# Nanobody substitutions against a Parcubacteria glycyl-tRNA synthetase

The target was glycyl-tRNA synthetase from the Parcubacteria group, possibly just one domain of the enzyme that attaches glycine to its tRNA.

Target sequence: MVWLIARLSISIIISDRSVLVALLEAYQEEDNRIVLKLPARIAPYKAAVFPLLKNKPELVAKAREIYSQLTANSLGPIAWDDRGNIGKRYFAQDEIGTPSCVTVDFDTLEKDTVTVRDRDTMKQETVAISELADFIKKRL

Starting nanobody (116 residues): QVQLQESGGGLVQAGGSLRLSCAASGNIGYIEFMGWYRQAPGKEREFVAGIVEDREYYADSVKGRFTISRDNAKNTVYLQMNSLKPEDTAVYYCAAALEDDDYTYWGQGTQVTVSS

Predicted complex (target, then binder):
């Protein structure tokens, strides 16, 4: 199903052959995932925002604030996902080429920091909310 | 329908230690979150510590003194509480959340009392 979304995006972009070549080169099958290592400018979402747990209203409320802040910063489309465990959400975004996933967790509530997972390396960094938009912007 | 059973509460002197346990039973699918909250008289229930997968989270007020751990084979979470203070006196509640469910399951609570 993820490839149906990518296929529809390719249909929209077909008039730009350099983009088609980038999509074909971005596709990678790795041991534990399928990842679309897209240049950020052609990724459908520029970042995703995840509350760690959907049944913790304090996490969801904080995540919605961060989602709104990122959307207001003209970064491009921002995804939201509150379903399934965090690992499944990371891999779902990998399959559609989202460069960065932002997780809002219990440390966010205490310290105003989030974790940002990089699509390509799968490594996570702790980033202050006040620096988050610039952090993501540098990776687009 | 998940049932949570706490144990290990009691009375302890300041500076002492207690270990709380919470076992989940019933129709337990994948448990995404297990953790501990506490409520002192006249106060709101507050987060103490939790585990999501392999990540541990702590309220700043208990960090360095409390350690949470989980035995996934037994669906049991533990809270080791060291260097206890009178301010830690509360009813401690186990909480769990399943991956496919919007509901938080709560235990009945266990009293922890820390005397000066």
């Amino acid at each position: 199903m993820v490839w149906l979304i990518a296929r529809l995006s390719i249909s929209i972009i077909i008039s730009d052959r350099s983009v088609l070549v980038a999509l074909l080169e971005a596709y990678q099958e790795e041991d534990n995932r399928i990842v679309l290592k897209l240049p950020a400018r052609i990724a459908p979402y520029k970042a995703a925002v995840f509350p760690l747990l959907k049944n913790k209203p304090e996490l969801v409320a904080k995540a919605r604030e961060i989602y709104s802040q990122l959307t207001a910063n003209s970064l491009g489309p921002i995804a939201w996902d509150d379903r399934g465990n965090i690992g499944k959400r990371y891999f779902a975004q990998d399959e559609i080429g989202t460069p960065s996933c932002v997780t809002v967790d219990f440390d966010t509530l205490e310290k105003d920091t989030v974790t940002v997972r990089d699509r390509d390396t799968m490594k996570q960094e702790t980033v202050a909310i006040s620096e988050l938009a610039d952090f993501i912007k540098k990776r687009l | 329908q998940v049932q949570l059973q706490e144990s290990g509460g009691g009375l302890v002197q300041a500076g002492g230690s207690l270990r709380l346990s919470c076992a989940a039973s019933g129709n337990i699918g994948y448990i995404e979150f297990m953790g501990w909250y506490r409520q002192a008289p006249g106060k709101e229930r507050e987060f103490v510590a939790g585990i999501v997968e392999d990540r541990e989270y702590y309220a700043d007020s208990v960090k360095g003194r409390f350690t949470i751990s989980r035995d996934n084979a037994k669906n049991t979470v533990y809270l080791q509480m060291n260097s206890l203070k009178p301010e830690d006196t509360a009813v401690y509640y186990c909480a769990a959340a399943l991956e496919d469910d919007d509901y938080t399951y709560w235990g009945q609570g266990t009293q922890v009392t820390v005397s000066s």

The target site included a loop from Leu52 to Lys56, a stretch from Gly84 to Tyr90, and another from Asp105 to Lys111. Numbering is sequential along each chain, with no antibody scheme. Every structure and binding outcome here was computed, not measured. Each mutant was built on and compared with the working design, the best one up to that point.

## 1. Positions 57 and 103

Glycine in place of Tyr57 (CDR2), with threonine in place of Tyr103 (CDR3), was predicted to disfavor binding. Tyr57 had rested against target Leu52, Asp105, Phe106 and Asp107, while Tyr103's backbone hydrogen-bonded to target Asn55. The mutant could not be placed reliably. Losing the ring at 57 was a plausible cause, but neither substitution was tested alone.

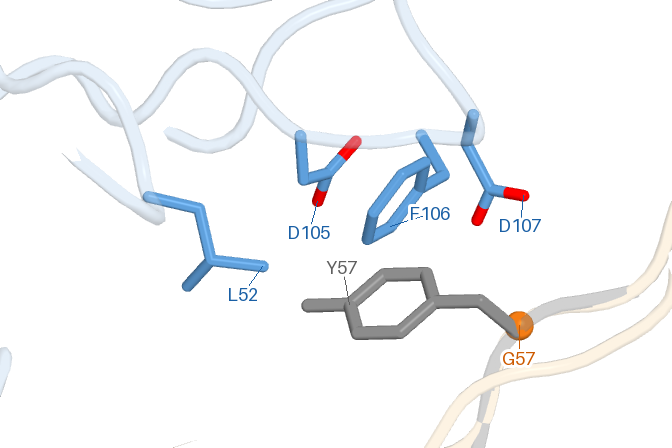
Glycine in place of Tyr57, overlaid on the earlier pose near target Leu52, Asp105, Phe106 and Asp107, with the old side chain gray, the new residue orange and the target blue. Dashes in these pictures mark polar contacts in a single prediction; the discussion ignores those that don't recur across predictions.

## 2. Position 52

Modeling estimated that threonine in place of Val52 (CDR2) did not change binding. Valine had touched target Leu52 and Leu53; the similarly sized, more polar threonine kept only Leu52. New polar contacts, including a salt bridge from binder Arg55 to target Asp107, may have offset the losses. Valine stayed.

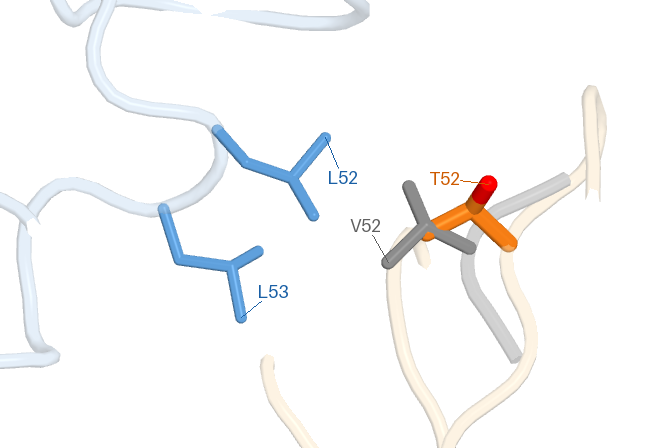
Threonine in place of Val52, beside target Leu52 and Leu53.

## 3. Position 33

In this binder, leucine in place of Phe33 (CDR1) reduced predicted binding. The ring had lain against target Leu53, Lys56 and Phe106, and no dependable pose emerged without it. Leucine is also hydrophobic, so the ring's size and flat shape probably mattered.

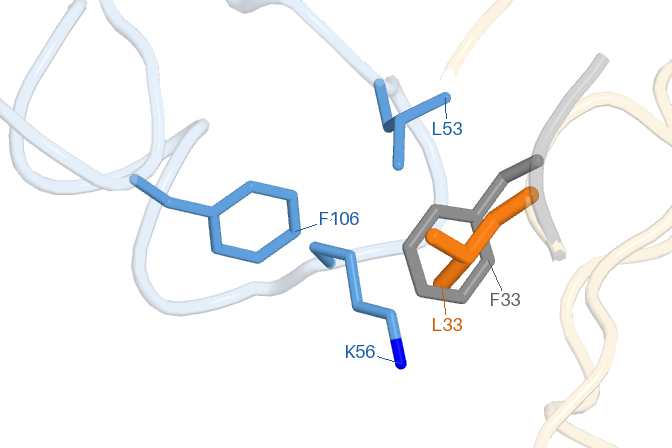
Leucine in place of Phe33, with target Leu53, Lys56 and Phe106.

## 4. Positions 102 and 103

The binder with tryptophan in place of Asp102 and phenylalanine in place of Tyr103, both in CDR3, was predicted to be comparable to the working design. Tryptophan gave up a salt bridge to target Lys54 and only grazed Asn55. Phenylalanine kept the hydrogen bond to target Asn55, which came from the backbone. Neither substitution was kept.

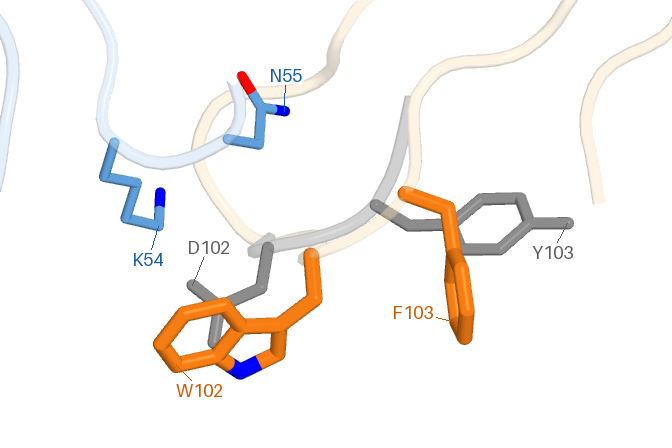
Tryptophan in place of Asp102 and phenylalanine in place of Tyr103, near target Lys54 and Asn55.

## 5. Position 55

As for leucine in place of Arg55 (CDR2), the binder was expected to bind about as well as before. Arginine had only brushed target Thr115 and Gln124, so there seemed little to lose, and leucine made no lasting contact. Arginine stayed.

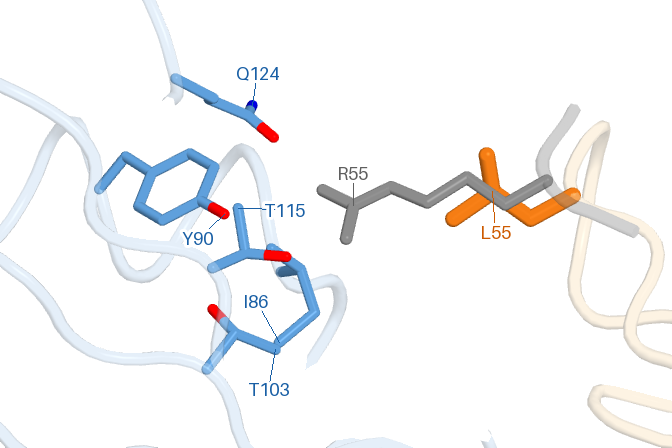
Leucine in place of Arg55, with target Tyr90, Thr115 and Gln124.

## 6. Position 99

Aspartate in place of Glu99 (CDR3) had a neutral influence on predicted binding. Glutamate had touched target Gly84, hydrogen-bonded to Asn85 and formed a salt bridge with Lys88. Aspartate, one carbon shorter, scarcely reached Gly84 and Lys88, though binder Glu32 gained contact with target Asn85. Those polar bonds appeared dispensable here, but glutamate stayed.

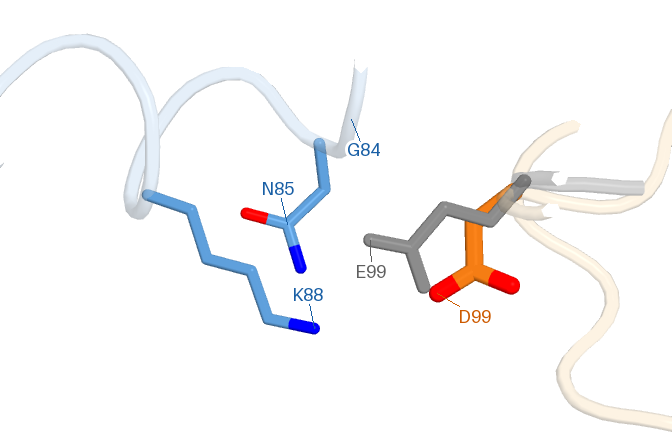
Aspartate in place of Glu99, near target Gly84, Asn85 and Lys88.

## 7. Positions 28 and 103

Modeling estimated that aspartate in place of both Ile28 (CDR1) and Tyr103 boosted binding. Position 28 had no stable target contact before or after, and 103 kept its backbone bond to target Asn55. Extra negative charge might have suited this lysine-rich site, but the contacts did not explain the gain or show which substitution supplied it. Both entered the working design.

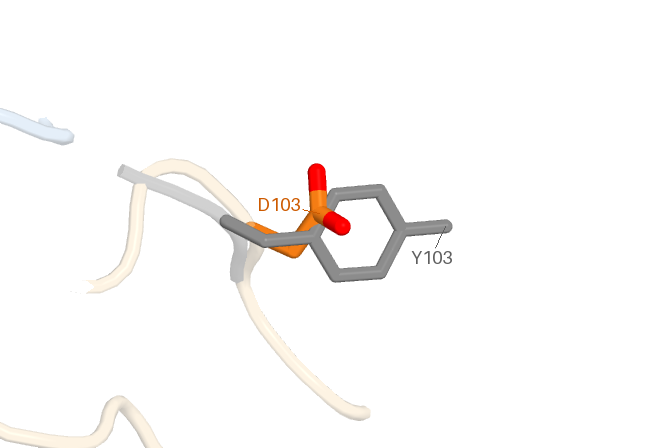
Aspartate in place of Tyr103, with no target residue close enough to draw.

## 8. Position 97

Here, arginine in place of Ala97 (CDR3) sharply reduced predicted binding. Alanine had just grazed target Asn55, and the mutant had no trustworthy pose. A long, positive side chain may have been hard to accommodate beside a loop carrying target Lys54 and Lys56.

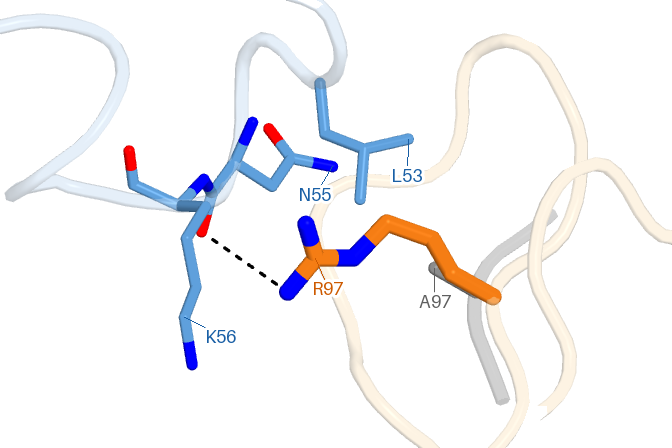
Arginine in place of Ala97, with target Leu53, Asn55 and Lys56.

## 9. Positions 32 and 57

The binder with phenylalanine in place of Glu32 (CDR1) and proline in place of Tyr57 was predicted to be far weaker than the working design. Glu32 had sat against target Leu53 and Asn85, and Tyr57 against Leu52, Asp105 and Phe106. No reliable pose was found. Added bulk at 32 or a constrained backbone and missing ring at 57 could have been responsible.

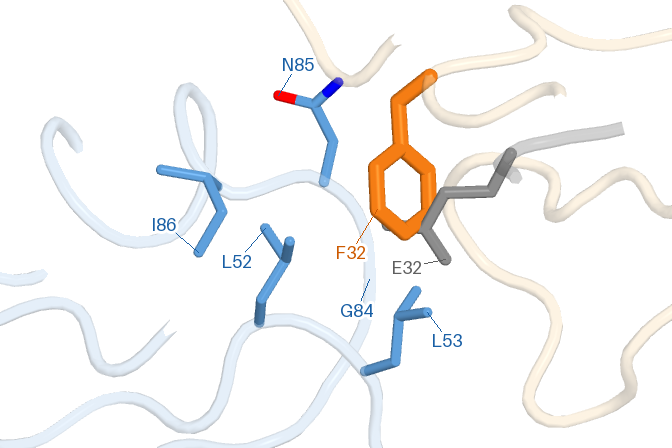
Phenylalanine in place of Glu32, near target Leu52, Leu53 and Asn85.

## 10. Position 56

With leucine in place of Glu56 (CDR2), the binder ended up with better predicted binding. Neither side chain held a contact with the target, although framework Asp60 gained a backbone hydrogen bond to target Glu110. The effect was presumably indirect, perhaps a small shift in how the loop sat. Leu56 was carried forward.

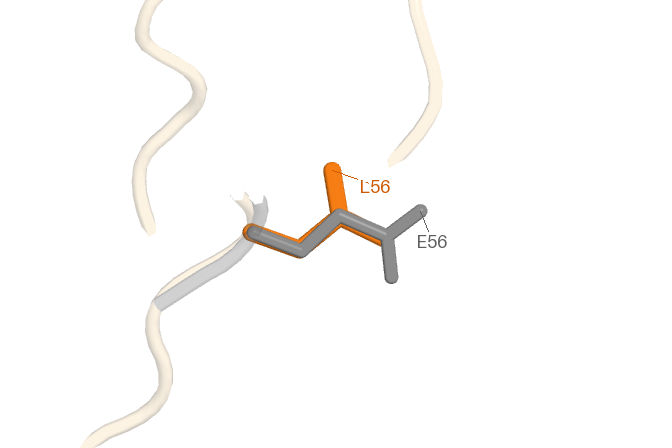
Leucine in place of Glu56, with no target residue near enough to show.

## 11. Positions 55 and 97

Asparagine in place of Arg55, with glutamine in place of Ala97, was predicted to strongly disfavor binding. Arg55 had by then been hydrogen-bonding to target Tyr90 and Gln124, and asparagine reached neither. Gln97 pressed against target Asn55, whose backbone partner switched from binder Asp103 to Asp102. Hydrogen bonds to target Asp105 and Gly84 also vanished. Crowding at 97 may have contributed, but the two effects were not separated.

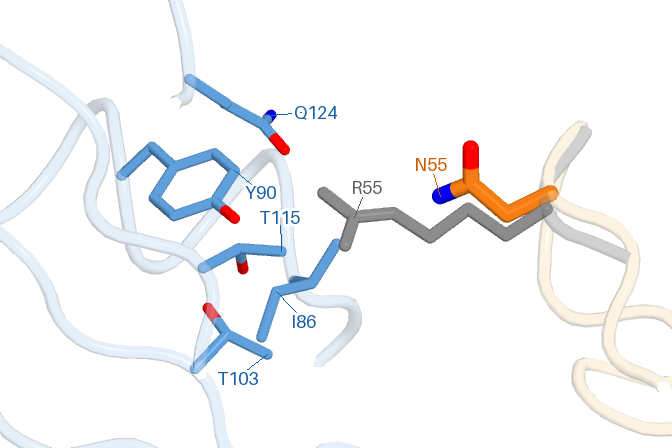
Asparagine in place of Arg55, with target Tyr90, Thr115 and Gln124.

## 12. Position 32

Modeling estimated that proline in place of Glu32 greatly diminished binding. Glutamate had contacted target Leu53 and Asn85, whereas the mutant could not be positioned with confidence. Proline restricts the backbone and may have distorted CDR1 right beside Phe33.

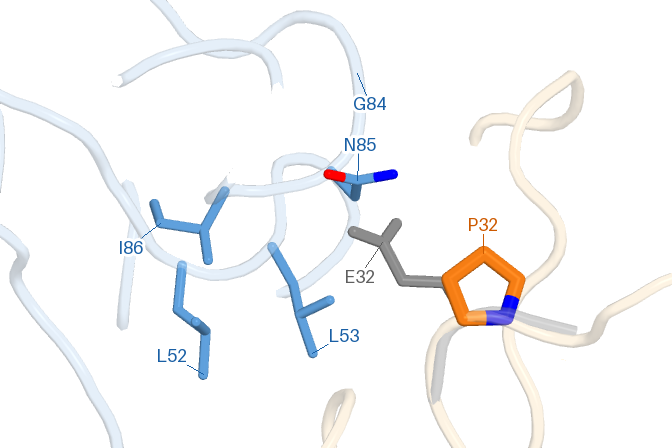
Proline in place of Glu32, overlaid on the earlier pose near target Leu53 and Asn85.

## 13. Position 104

In this binder, aspartate in place of Thr104 (CDR3) boosted predicted binding. Threonine had hydrogen-bonded to target Lys56; aspartate lay against that lysine and formed a salt bridge. The charge pairing probably helped, as may new hydrogen bonds from binder Tyr37 to target Glu58 and from binder Glu99 to target Asn85. Asp104 joined the working design.

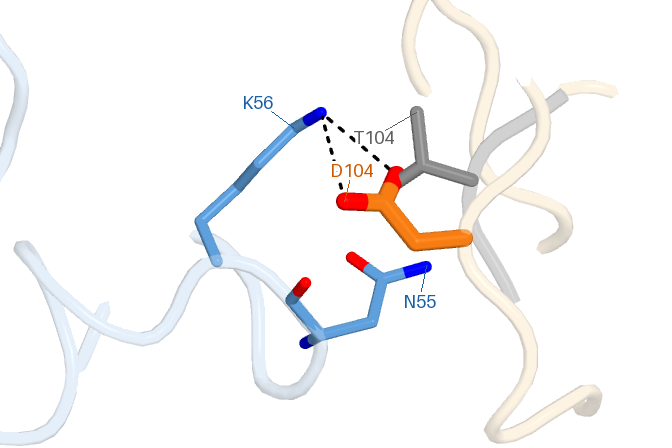
Aspartate in place of Thr104, beside target Asn55 and Lys56.

## 14. Positions 97 and 99

The binder with arginine in place of Ala97 and aspartate in place of Glu99 was predicted to be weaker than the working design. Arg97 brought positive charge close to target Lys54. Asp99 kept the salt bridge to target Lys88 but lost the hydrogen bond to Asn85, and binder Asp103 lost its bond to target Asn55. The earlier single substitutions pointed to arginine as the likelier cause.

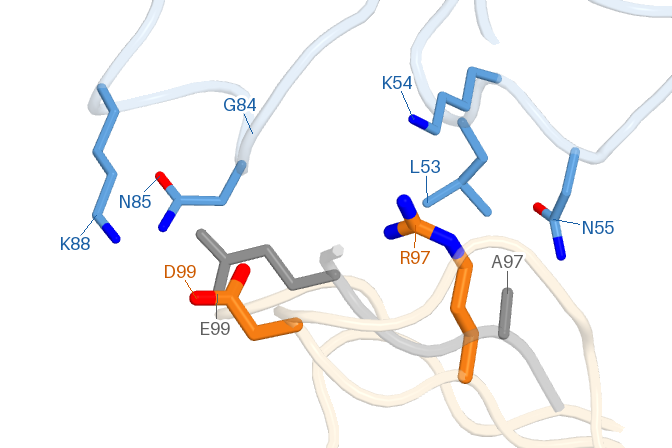
Arginine in place of Ala97 and aspartate in place of Glu99, near target Lys54, Asn55, Asn85 and Lys88.

## 15. Positions 33 and 57

As for tyrosine in place of Phe33 with histidine in place of Tyr57, the binder was expected to bind much worse. Both original rings had touched target Phe106, and Tyr57 had also hydrogen-bonded to target Asp105. The mutant gave no credible pose, suggesting that simply keeping rings at both positions was not enough.

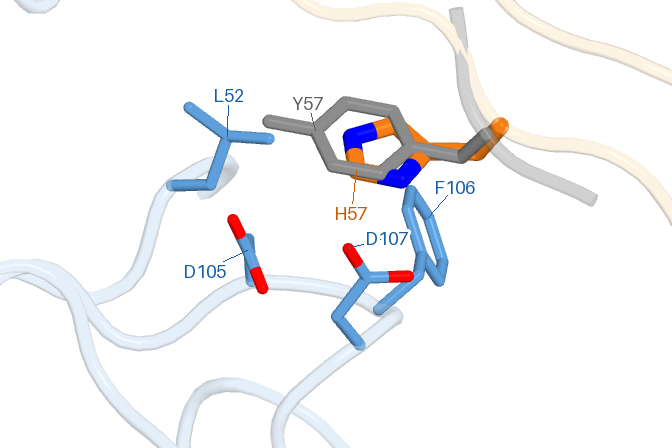
Histidine in place of Tyr57, with target Leu52, Asp105, Phe106 and Asp107.

## 16. Position 33

Tyrosine in place of Phe33, on its own, was predicted to disfavor binding. It kept the contacts with target Leu53, Lys56 and Phe106, but binder Tyr37 lost its bond to target Glu58. The added hydroxyl may have fitted poorly in this largely nonpolar spot. The drop was smaller than in the previous mutant, hinting that His57 had added to that loss.

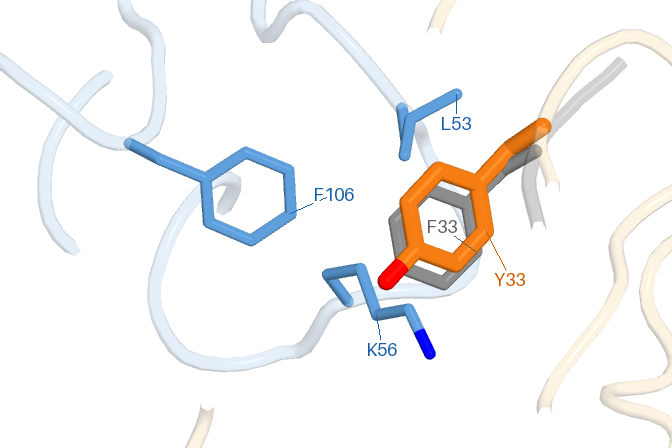
Tyrosine in place of Phe33, with target Leu53, Lys56 and Phe106.

## 17. Position 97

Modeling estimated that threonine in place of Ala97 left binding about the same. Threonine touched and hydrogen-bonded to target Asn55, which alanine had only skimmed, while binder Tyr37 switched from target Glu58 to Lys56. A small polar side chain apparently fitted, without net benefit. Alanine stayed.

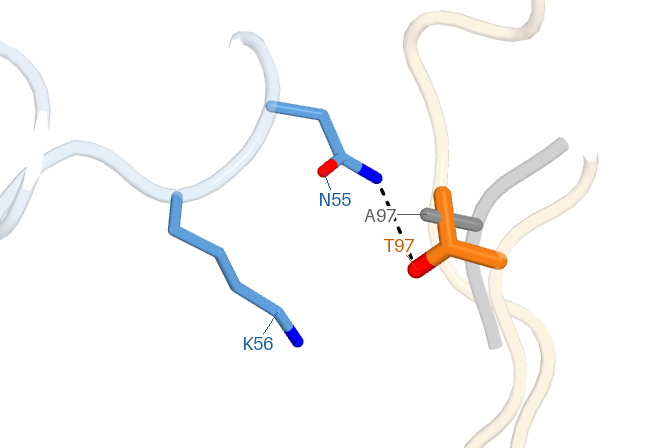
Threonine in place of Ala97, beside target Asn55 and Lys56.

## The final design and what this target wants

The best design was mutant 13, carrying Asp28, Leu56, Asp103 and Asp104. It was predicted to bind far better than the starting nanobody, with moderate confidence in the modeled interface.

Final sequence: QVQLQESGGGLVQAGGSLRLSCAASGNDGYIEFMGWYRQAPGKEREFVAGIVEDRLYYADSVKGRFTISRDNAKNTVYLQMNSLKPEDTAVYYCAAALEDDDDDYWGQGTQVTVSS

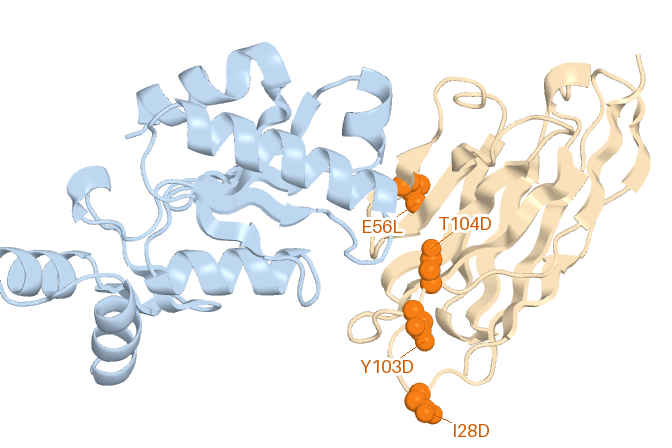
The final complex, with the target pale blue, the binder pale orange and the side chains that differ from the start as orange spheres.

The predictions favored a hydrophobic center, with binder Phe33, Phe47, Val52 and Tyr57 covering target Leu52, Leu53 and Phe106. Phenylalanine beat both leucine and tyrosine at 33. Every mutant lacking Tyr57 fared worse, although each carried a second substitution.

Around that center, they favored an acidic CDR3 facing the target's lysines: Asp104 with Lys56, Asp102 with Lys54 and Glu99 with Lys88. Asp104 had the clearest support, while 99 and 102 tolerated change. Position 103 bonded through its backbone and accepted aromatic or acidic side chains. Leu56 and the Asp28 and Asp103 pair improved predicted binding without any new contacts of their own.

Finally, the predictions favored keeping Glu32 and a small residue at 97, either alanine or threonine. They argued against proline at 32, arginine at 97 and disturbing the two aromatic rings at 33 and 57.